# Mutations in a 90-residue minibinder against the transcriptional repressor AcrR from *Dorea*

Target, the DNA-binding transcriptional repressor AcrR (possibly one domain of it): MKTKNEKLRIALLNAGKNEFLAHGYRAVSIRNIATKAGATTGAIYVYFENKEGLFHALVKDTAQELLAFWRQMAARSTRIVRNGCGYVL

Starting minibinder: PKSFKKIIPLLIKLSILIEKAKKDPESVKKEIEEVLKELFPGESEEEIKALVEKIIEMVSNPDGGDKLQRHNQLLLVAVENHPGFYKEFQ

Every structure and every outcome described here is a computer prediction, and none has been tested at the bench.

## Leucine 39 to isoleucine, arginine 70 to glutamine, leucine 75 to isoleucine

With these three mutations, predicted binding is reduced, and the starting design remains the working design. Before the change, binder Arg70 in helix 4 hydrogen-bonds to target Asn18 and packs against target Leu21. Leu75, in the same helix, rests on target Thr62 and Leu66, while Leu39 in helix 2 makes only slight contact with target Leu67. The mutant's modelled placement is too uncertain for its new contacts to be read. Glutamine lacks arginine's charge and length, which may matter at position 70, but the three changes cannot be separated.

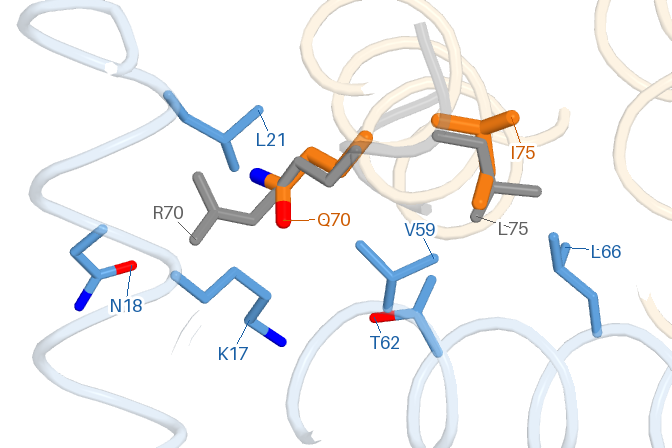
Arginine 70 to glutamine and leucine 75 to isoleucine, with old side chains in gray, new ones in orange and target residues, including Asn18, Leu21, Thr62 and Leu66, in blue. These views use one predicted model apiece and draw its polar contacts as dashes; some don't hold up in repeat predictions, and the text doesn't count them.

## Lysine 54 to leucine

This single mutation is favored by the calculation, and the mutant becomes the working design. Lys54, in binder helix 3, touches only target Met73. Leu54 keeps that contact and adds target Arg76, Ser77 and Ile80. Nearby, binder Glu43 gains a hydrogen bond to target Thr78, Glu46 packs against target Val81, and the backbone of Glu47 hydrogen-bonds to target Ser77; Phe40 loses its contact with target Leu67. A likely reason for the gain is that an uncharged, greasy side chain suits Met73 and Ile80 better than lysine does.

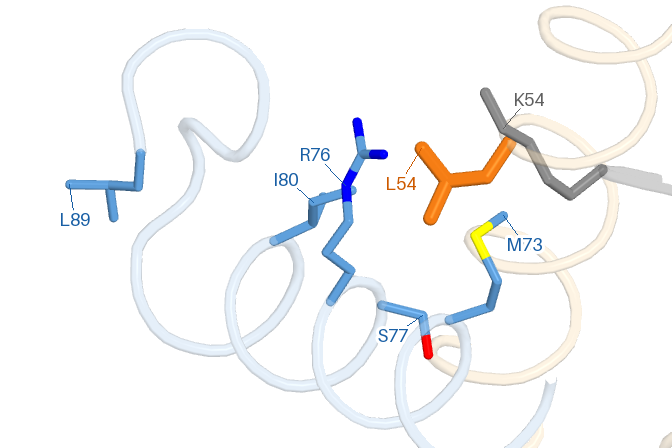
Lysine 54 to leucine, shown with target Met73, Arg76, Ser77, Ile80 and Leu89.

## Proline 9 to leucine, glutamate 43 to lysine, methionine 58 to tyrosine, glutamate 88 to leucine

The predicted effect of this set is positive, and all four mutations are carried forward. In the loop before helix 3, Lys43 keeps the hydrogen bond to target Thr78 that Glu43 had, and adds packing on target Ala74 and a hydrogen bond to that residue's backbone. In helix 3, Met58 packs on target Phe69; Tyr58 does so too and also reaches target Met73. Position 9 in helix 1 has no lasting contact with the target before or after, and position 88, near the end of the chain, goes from a slight touch on target His56 to none. The broader contacts at 43 and 58 may account for the gain, though the set does not show how much each contributes.

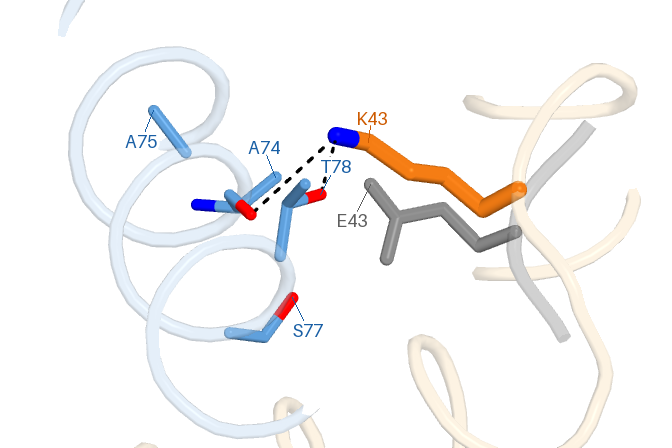
Glutamate 43 to lysine, shown with target Ala74, Ala75, Ser77 and Thr78.

## Isoleucine 55 to aspartate, asparagine 72 to histidine, asparagine 81 to leucine

Predicted binding is essentially unchanged, so the working design stays as it was. In helix 3, Asp55 still packs on target Trp70, as Ile55 did. In helix 4, His72 turns a slight touch on target Leu66 into real packing, and Leu81 keeps Asn81's contact with target Tyr25 while adding target Phe55. Elsewhere, binder Leu51 gains target Trp70, but Leu11 loses target Leu67, Leu68 loses Trp70, and Lys43 loses its bond to the Ala74 backbone. Possibly the new contacts in helix 4 offset the cost of a charge beside tryptophan; the combined result cannot confirm it.

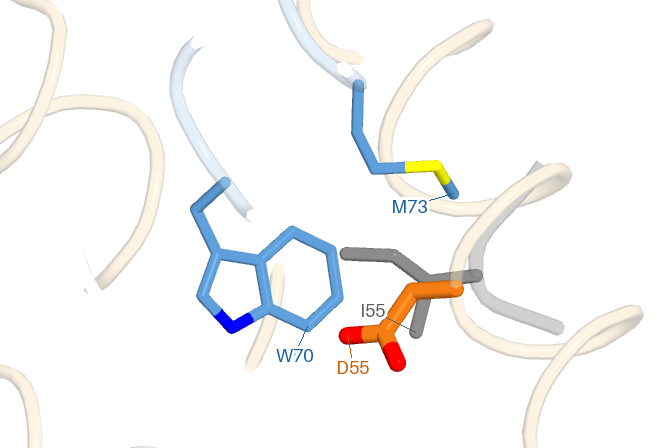
Isoleucine 55 to aspartate, shown with target Trp70 and Met73.

## Leucine 74 to phenylalanine, asparagine 81 to glutamine

This pair outperforms the working design in silico and replaces it. Leu74, in helix 4, packs on target Leu21, Leu58 and Thr62. Phe74 holds all three and adds target Lys17, Phe20, Phe55 and Val59. Gln81 gives up Asn81's packing on target Tyr25, but hydrogen-bonds to that residue's backbone and packs on target Gly24. Some contacts are lost elsewhere: binder Ile8 with target Ala63, Leu11 with Leu67, and Lys43 with the Ala74 backbone. The larger aromatic side chain at 74 probably helps by covering more of a mostly greasy surface, although the glutamine may share the credit.

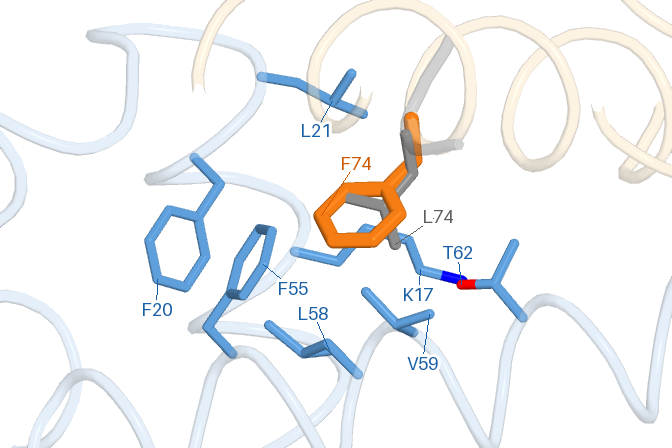
Leucine 74 to phenylalanine, shown with target Lys17, Phe20, Leu21, Phe55, Leu58, Val59 and Thr62.

## Phenylalanine 40 to asparagine, glutamate 46 to serine, alanine 50 to serine

The calculation strongly disfavors this mutant, which is set aside. Phe40, in a loop, packs on target Trp70, Arg71 and Ala74; Asn40 only grazes Arg71 and Ala74 and loses Trp70. In helix 3, Glu46 packs on target Val81 and Ala50 on target Ser77, and serine at either position leaves only faint contact. Replacing an aromatic ring with a small polar group next to tryptophan is a plausible part of the loss, but all three positions weaken together.

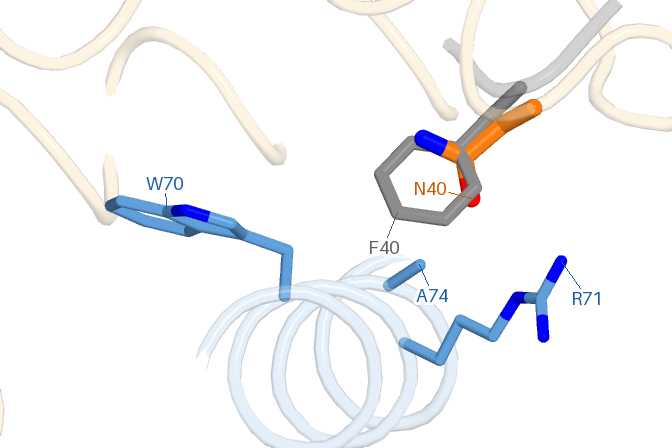
Phenylalanine 40 to asparagine, shown with target Trp70, Arg71 and Ala74.

## Phenylalanine 4 to methionine, glutamate 47 to asparagine, arginine 70 to methionine

Predicted binding falls sharply, and the working design is kept. In helix 1, Phe4 packs on target Lys60, Ala63 and Gln64, whereas Met4 just brushes Gln64. In helix 3, Asn47 retains the backbone hydrogen bond to target Ser77 and the packing on Val81, but loses Glu47's hydrogen bond to, and packing on, target Thr78. In helix 4, Arg70 hydrogen-bonds to target Asn18 and packs on target Lys17 despite their like charges; Met70 barely meets Lys17. Binder His71 gains a hydrogen bond to target Glu65, evidently not enough to compensate. Methionine cannot replace arginine's hydrogen bond, which may be one cause among several.

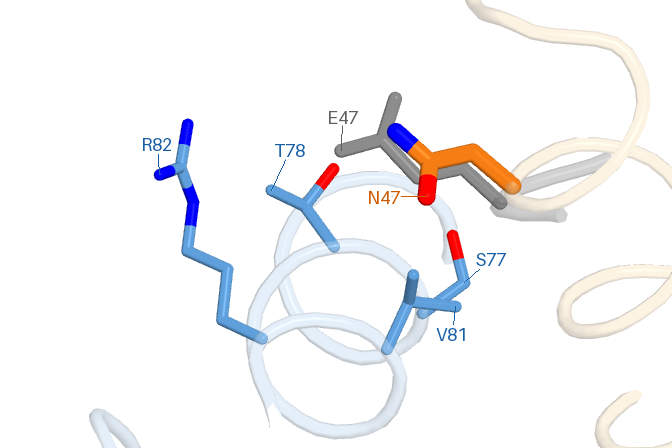
Glutamate 47 to asparagine, shown with target Ser77, Thr78, Val81 and Arg82.

## Arginine 70 to aspartate

Tested alone, this mutation underperforms in silico, and arginine stays. Asp70 loses the hydrogen bond to target Asn18 and keeps only a slight touch on target Lys17. Binder Val77 gains target Leu21, while Phe74 loses target Phe20 and Gln81 loses its hydrogen bond to the Tyr25 backbone. An acidic group might look like a good match for Lys17, but the model shows no such pairing. The shorter side chain's lost contacts are the likelier explanation.

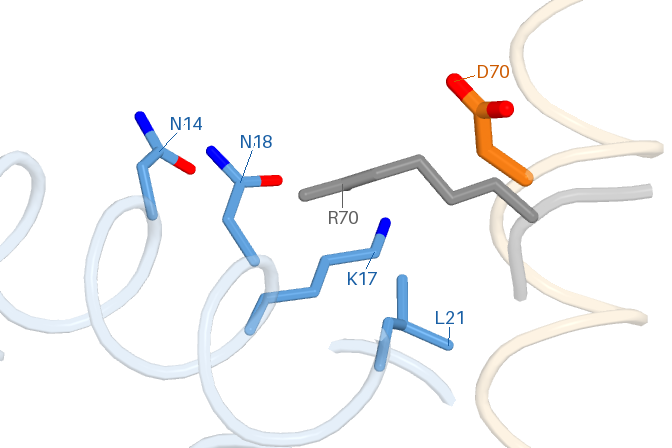
Arginine 70 to aspartate, shown with target Asn14, Lys17, Asn18 and Leu21.

## Histidine 71 to glutamine

This lone mutation leaves predicted binding about level, and the working design does not change. In helix 4, His71 hydrogen-bonds to target Lys17 and packs on target Thr62, Glu65 and Leu66. Gln71 hydrogen-bonds to both Lys17 and Glu65 and still packs on Thr62 and Leu66. Both side chains are polar and can hydrogen-bond, which probably explains why one can stand in for the other.

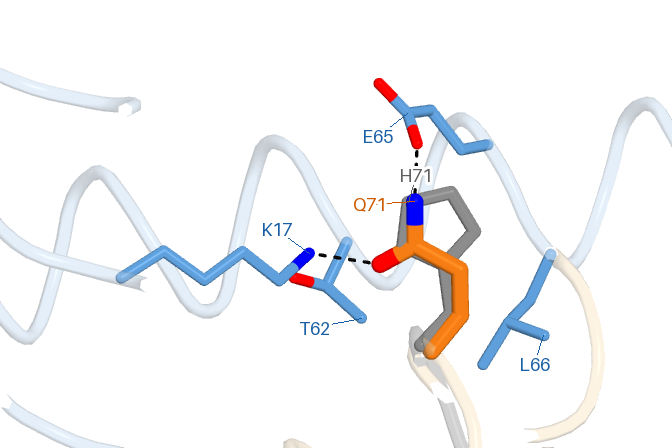
Histidine 71 to glutamine, shown with target Lys17, Thr62, Glu65 and Leu66.

## Leucine 14 to tyrosine, tyrosine 58 to valine, phenylalanine 74 to glutamine

The predicted effect is strongly negative, and none of the three is kept. The working design has Leu14 in helix 1 on target Trp70, Tyr58 in helix 3 on target Phe69, and Phe74 in helix 4 across seven target residues from Lys17 to Thr62. The mutant has no reliable modelled position, so its own contacts are unknown. Polar glutamine in place of phenylalanine among greasy target side chains is a reasonable suspect, not an isolated cause.

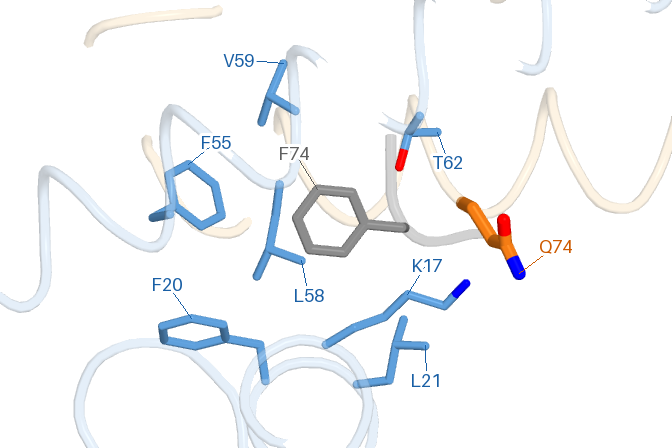
Phenylalanine 74 to glutamine, shown with target Lys17, Phe20, Leu21, Phe55, Leu58, Val59 and Thr62.

## Leucine 11 to phenylalanine, leucine 39 to glutamate, phenylalanine 85 to leucine

Here too the modelled interaction gets much weaker, and the working design stands. Leu11 in helix 1 packs on target Ala63 and Leu66, Leu39 in helix 2 on target Leu67, and Phe85 in the final loop on target Phe55 and Val59. No dependable arrangement emerges for the mutant. A negative charge facing Leu67 is a likely liability, but the larger side chain at 11 and the smaller one at 85 may contribute.

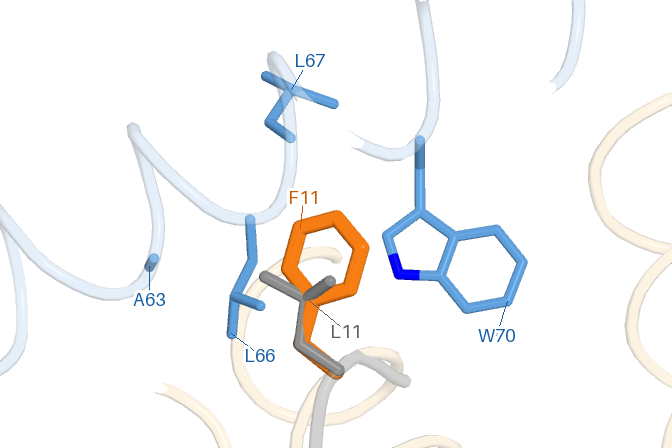
Leucine 11 to phenylalanine, shown with target Ala63, Leu66, Leu67 and Trp70.

## Histidine 71 to glutamine, valine 79 to histidine, histidine 82 to valine

Predicted binding is improved, and the trio enters the working design. Gln71 makes the same contacts it makes alone, hydrogen bonds to target Lys17 and Glu65 included. His79, in helix 4, has no lasting contact with the target, just like Val79. Val82, in the following loop, packs on target Tyr25 and Phe55 exactly as His82 does. Because glutamine 71 by itself changes little, the gain seems to depend on the other two mutations or on the combination. The contacts do not explain it.

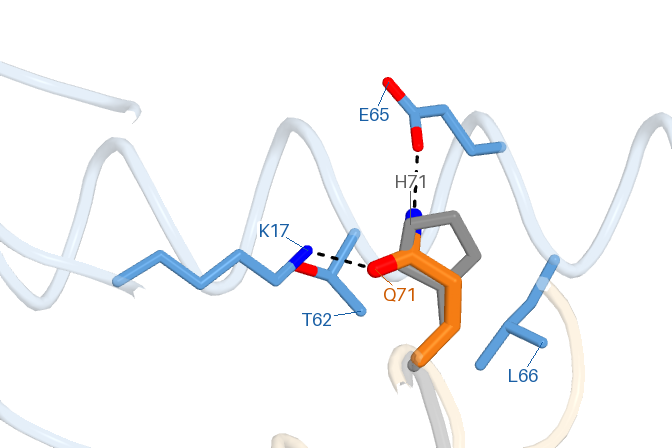
Histidine 71 to glutamine, made here alongside two other mutations, shown with target Lys17, Thr62, Glu65 and Leu66.

## Leucine 14 to tryptophan, leucine 68 to glutamine, valine 77 to isoleucine, phenylalanine 89 to glutamate

This mutant is heavily disfavored by the calculation and goes no further. In the working design, Leu14 packs on target Trp70, Leu68 in helix 4 on target Phe69 and Trp70, and Phe89 near the chain's end on target His56, Val59 and Lys60; Val77 in helix 4 only skims target Phe20 and Leu21. The mutant's placement is again unresolved. Putting polar or charged groups where leucine and phenylalanine meet greasy surface probably hurts, though no single change can be blamed.

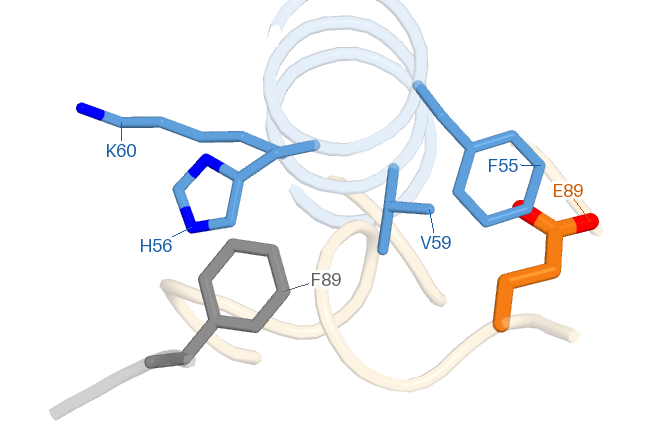
Phenylalanine 89 to glutamate, laid onto the earlier design's pose, with target Phe55, His56, Val59 and Lys60.

## Isoleucine 18 to valine, leucine 51 to isoleucine, valine 77 to methionine

The modelled interaction gets stronger, and this mutant becomes the working design. Val18, in helix 1, keeps Ile18's contact with target Trp70. In helix 3, Ile51 holds target Met73 and Ala74 and adds Trp70 and Ser77. Met77 packs firmly on target Phe20 and Phe55, where Val77 made only light contact. Elsewhere, binder Leu11, Leu36 and Ile55 gain target Leu67, Trp70 and Phe69 respectively, while Leu54 loses Ser77, Leu68 loses Trp70 and Leu75 loses Thr62. Methionine's longer, greasy side chain may be part of the benefit, shared in unknown measure with position 51.

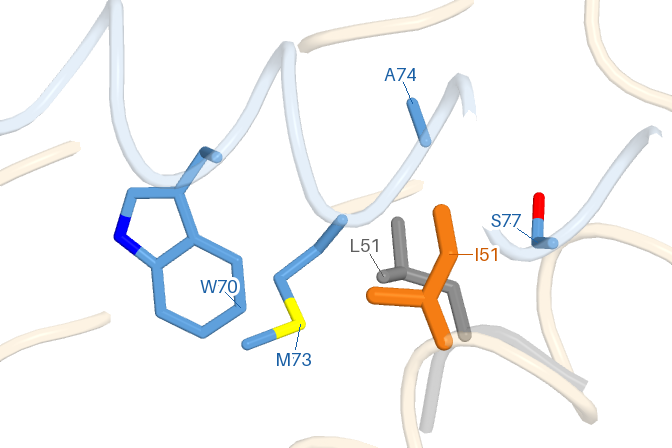
Leucine 51 to isoleucine, shown with target Trp70, Met73, Ala74 and Ser77.

## Alanine 50 to asparagine, glycine 65 to alanine, glutamine 73 to arginine

These mutations make no clear difference to predicted binding, and the working design is retained. Asn50 packs on target Ser77 as Ala50 does, and position 65 in helix 4 has no lasting target contact either way. Arg73, also in helix 4, packs on target Leu21, which Gln73 only touches. Binder Leu54 regains Ser77 and Leu68 regains Trp70, but Leu36 loses Trp70, Glu46 loses Val81, and the Glu47 backbone loses its bond to Ser77. Gains and losses may simply cancel.

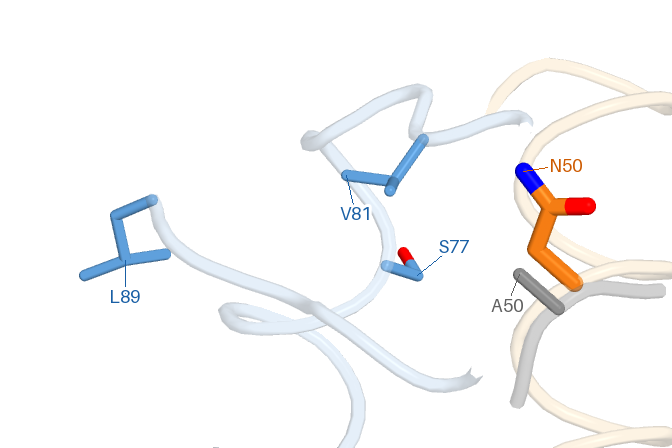
Alanine 50 to asparagine, shown with target Ser77, Val81 and Leu89.

## Glutamine 71 to lysine, glutamine 81 to glutamate, valine 82 to methionine

Predicted binding is greatly reduced, and the mutant is rejected. Lys71 loses both of Gln71's hydrogen bonds, to target Lys17 and Glu65, along with its packing on Thr62. Glu81 still hydrogen-bonds to the target's Tyr25 backbone but no longer packs on Gly24, and Met82 keeps Val82's contacts. Binder Leu68 gains Trp70, while Leu36 and Ile51 lose it and the Glu47 backbone loses Ser77. Lysine 71 adds a positive charge in the region of target Lys17, a plausible source of trouble, though not an isolated one.

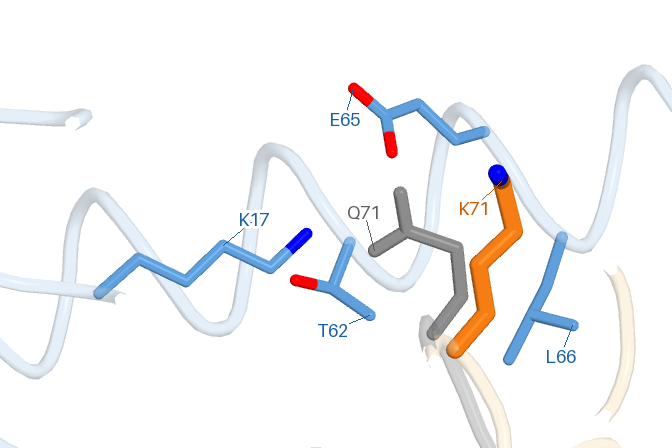
Glutamine 71 to lysine, shown with target Lys17, Thr62, Glu65 and Leu66.

## The best design and what this target wants

The best design overall is the mutant that introduced valine 18, isoleucine 51 and methionine 77, and its predicted improvement over the starting design is large: PKSFKKIILLLIKLSILVEKAKKDPESVKKEIEEVLKELFPGKSEEEIKAIVELIIEYVSNPDGGDKLQRQNQFLLMAHEQVPGFYKLFQ

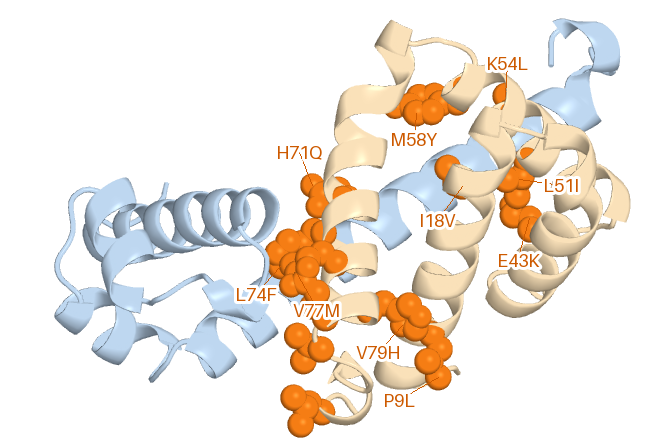
The whole complex of the best design, target in pale blue and binder in pale orange, with side chains that differ from the starting design as orange spheres.

The predictions favor greasy side chains along binder helices 1 and 3, facing target Phe69, Trp70, Met73 and Ile80. Leucine at 54 has the clearest support, since it was tested alone. Leucine at 14, phenylalanine at 40 and tyrosine at 58 belong to the best design, and their replacements appear only in much weaker mutants, always in company. Aspartate at 55 is not clearly harmful in its mixed set, but that is no recommendation for it.

In helix 4, the predictions favor a large aromatic at 74, against target Phe20, Leu21, Phe55, Leu58 and Val59, with methionine at 77 beside it. Phenylalanines at 4, 85 and 89 also look worth keeping, on grouped evidence.

The polar positions are more particular. Arginine at 70 is the best supported: aspartate alone lowers the prediction, and glutamine and methionine both occur in weaker mutants. Position 71 accepts histidine or glutamine about equally, while lysine appears only in a much weaker set. Glutamine at 81 is a sound choice, with its hydrogen bond to the Tyr25 backbone.

What to avoid, on these predictions, is polar or charged replacements where the binder meets greasy target surface, and the loss of arginine 70. Larger is not automatically better either: tyrosine and tryptophan at 14 and phenylalanine at 11 all sit in strongly disfavored mutants, though none was tested alone.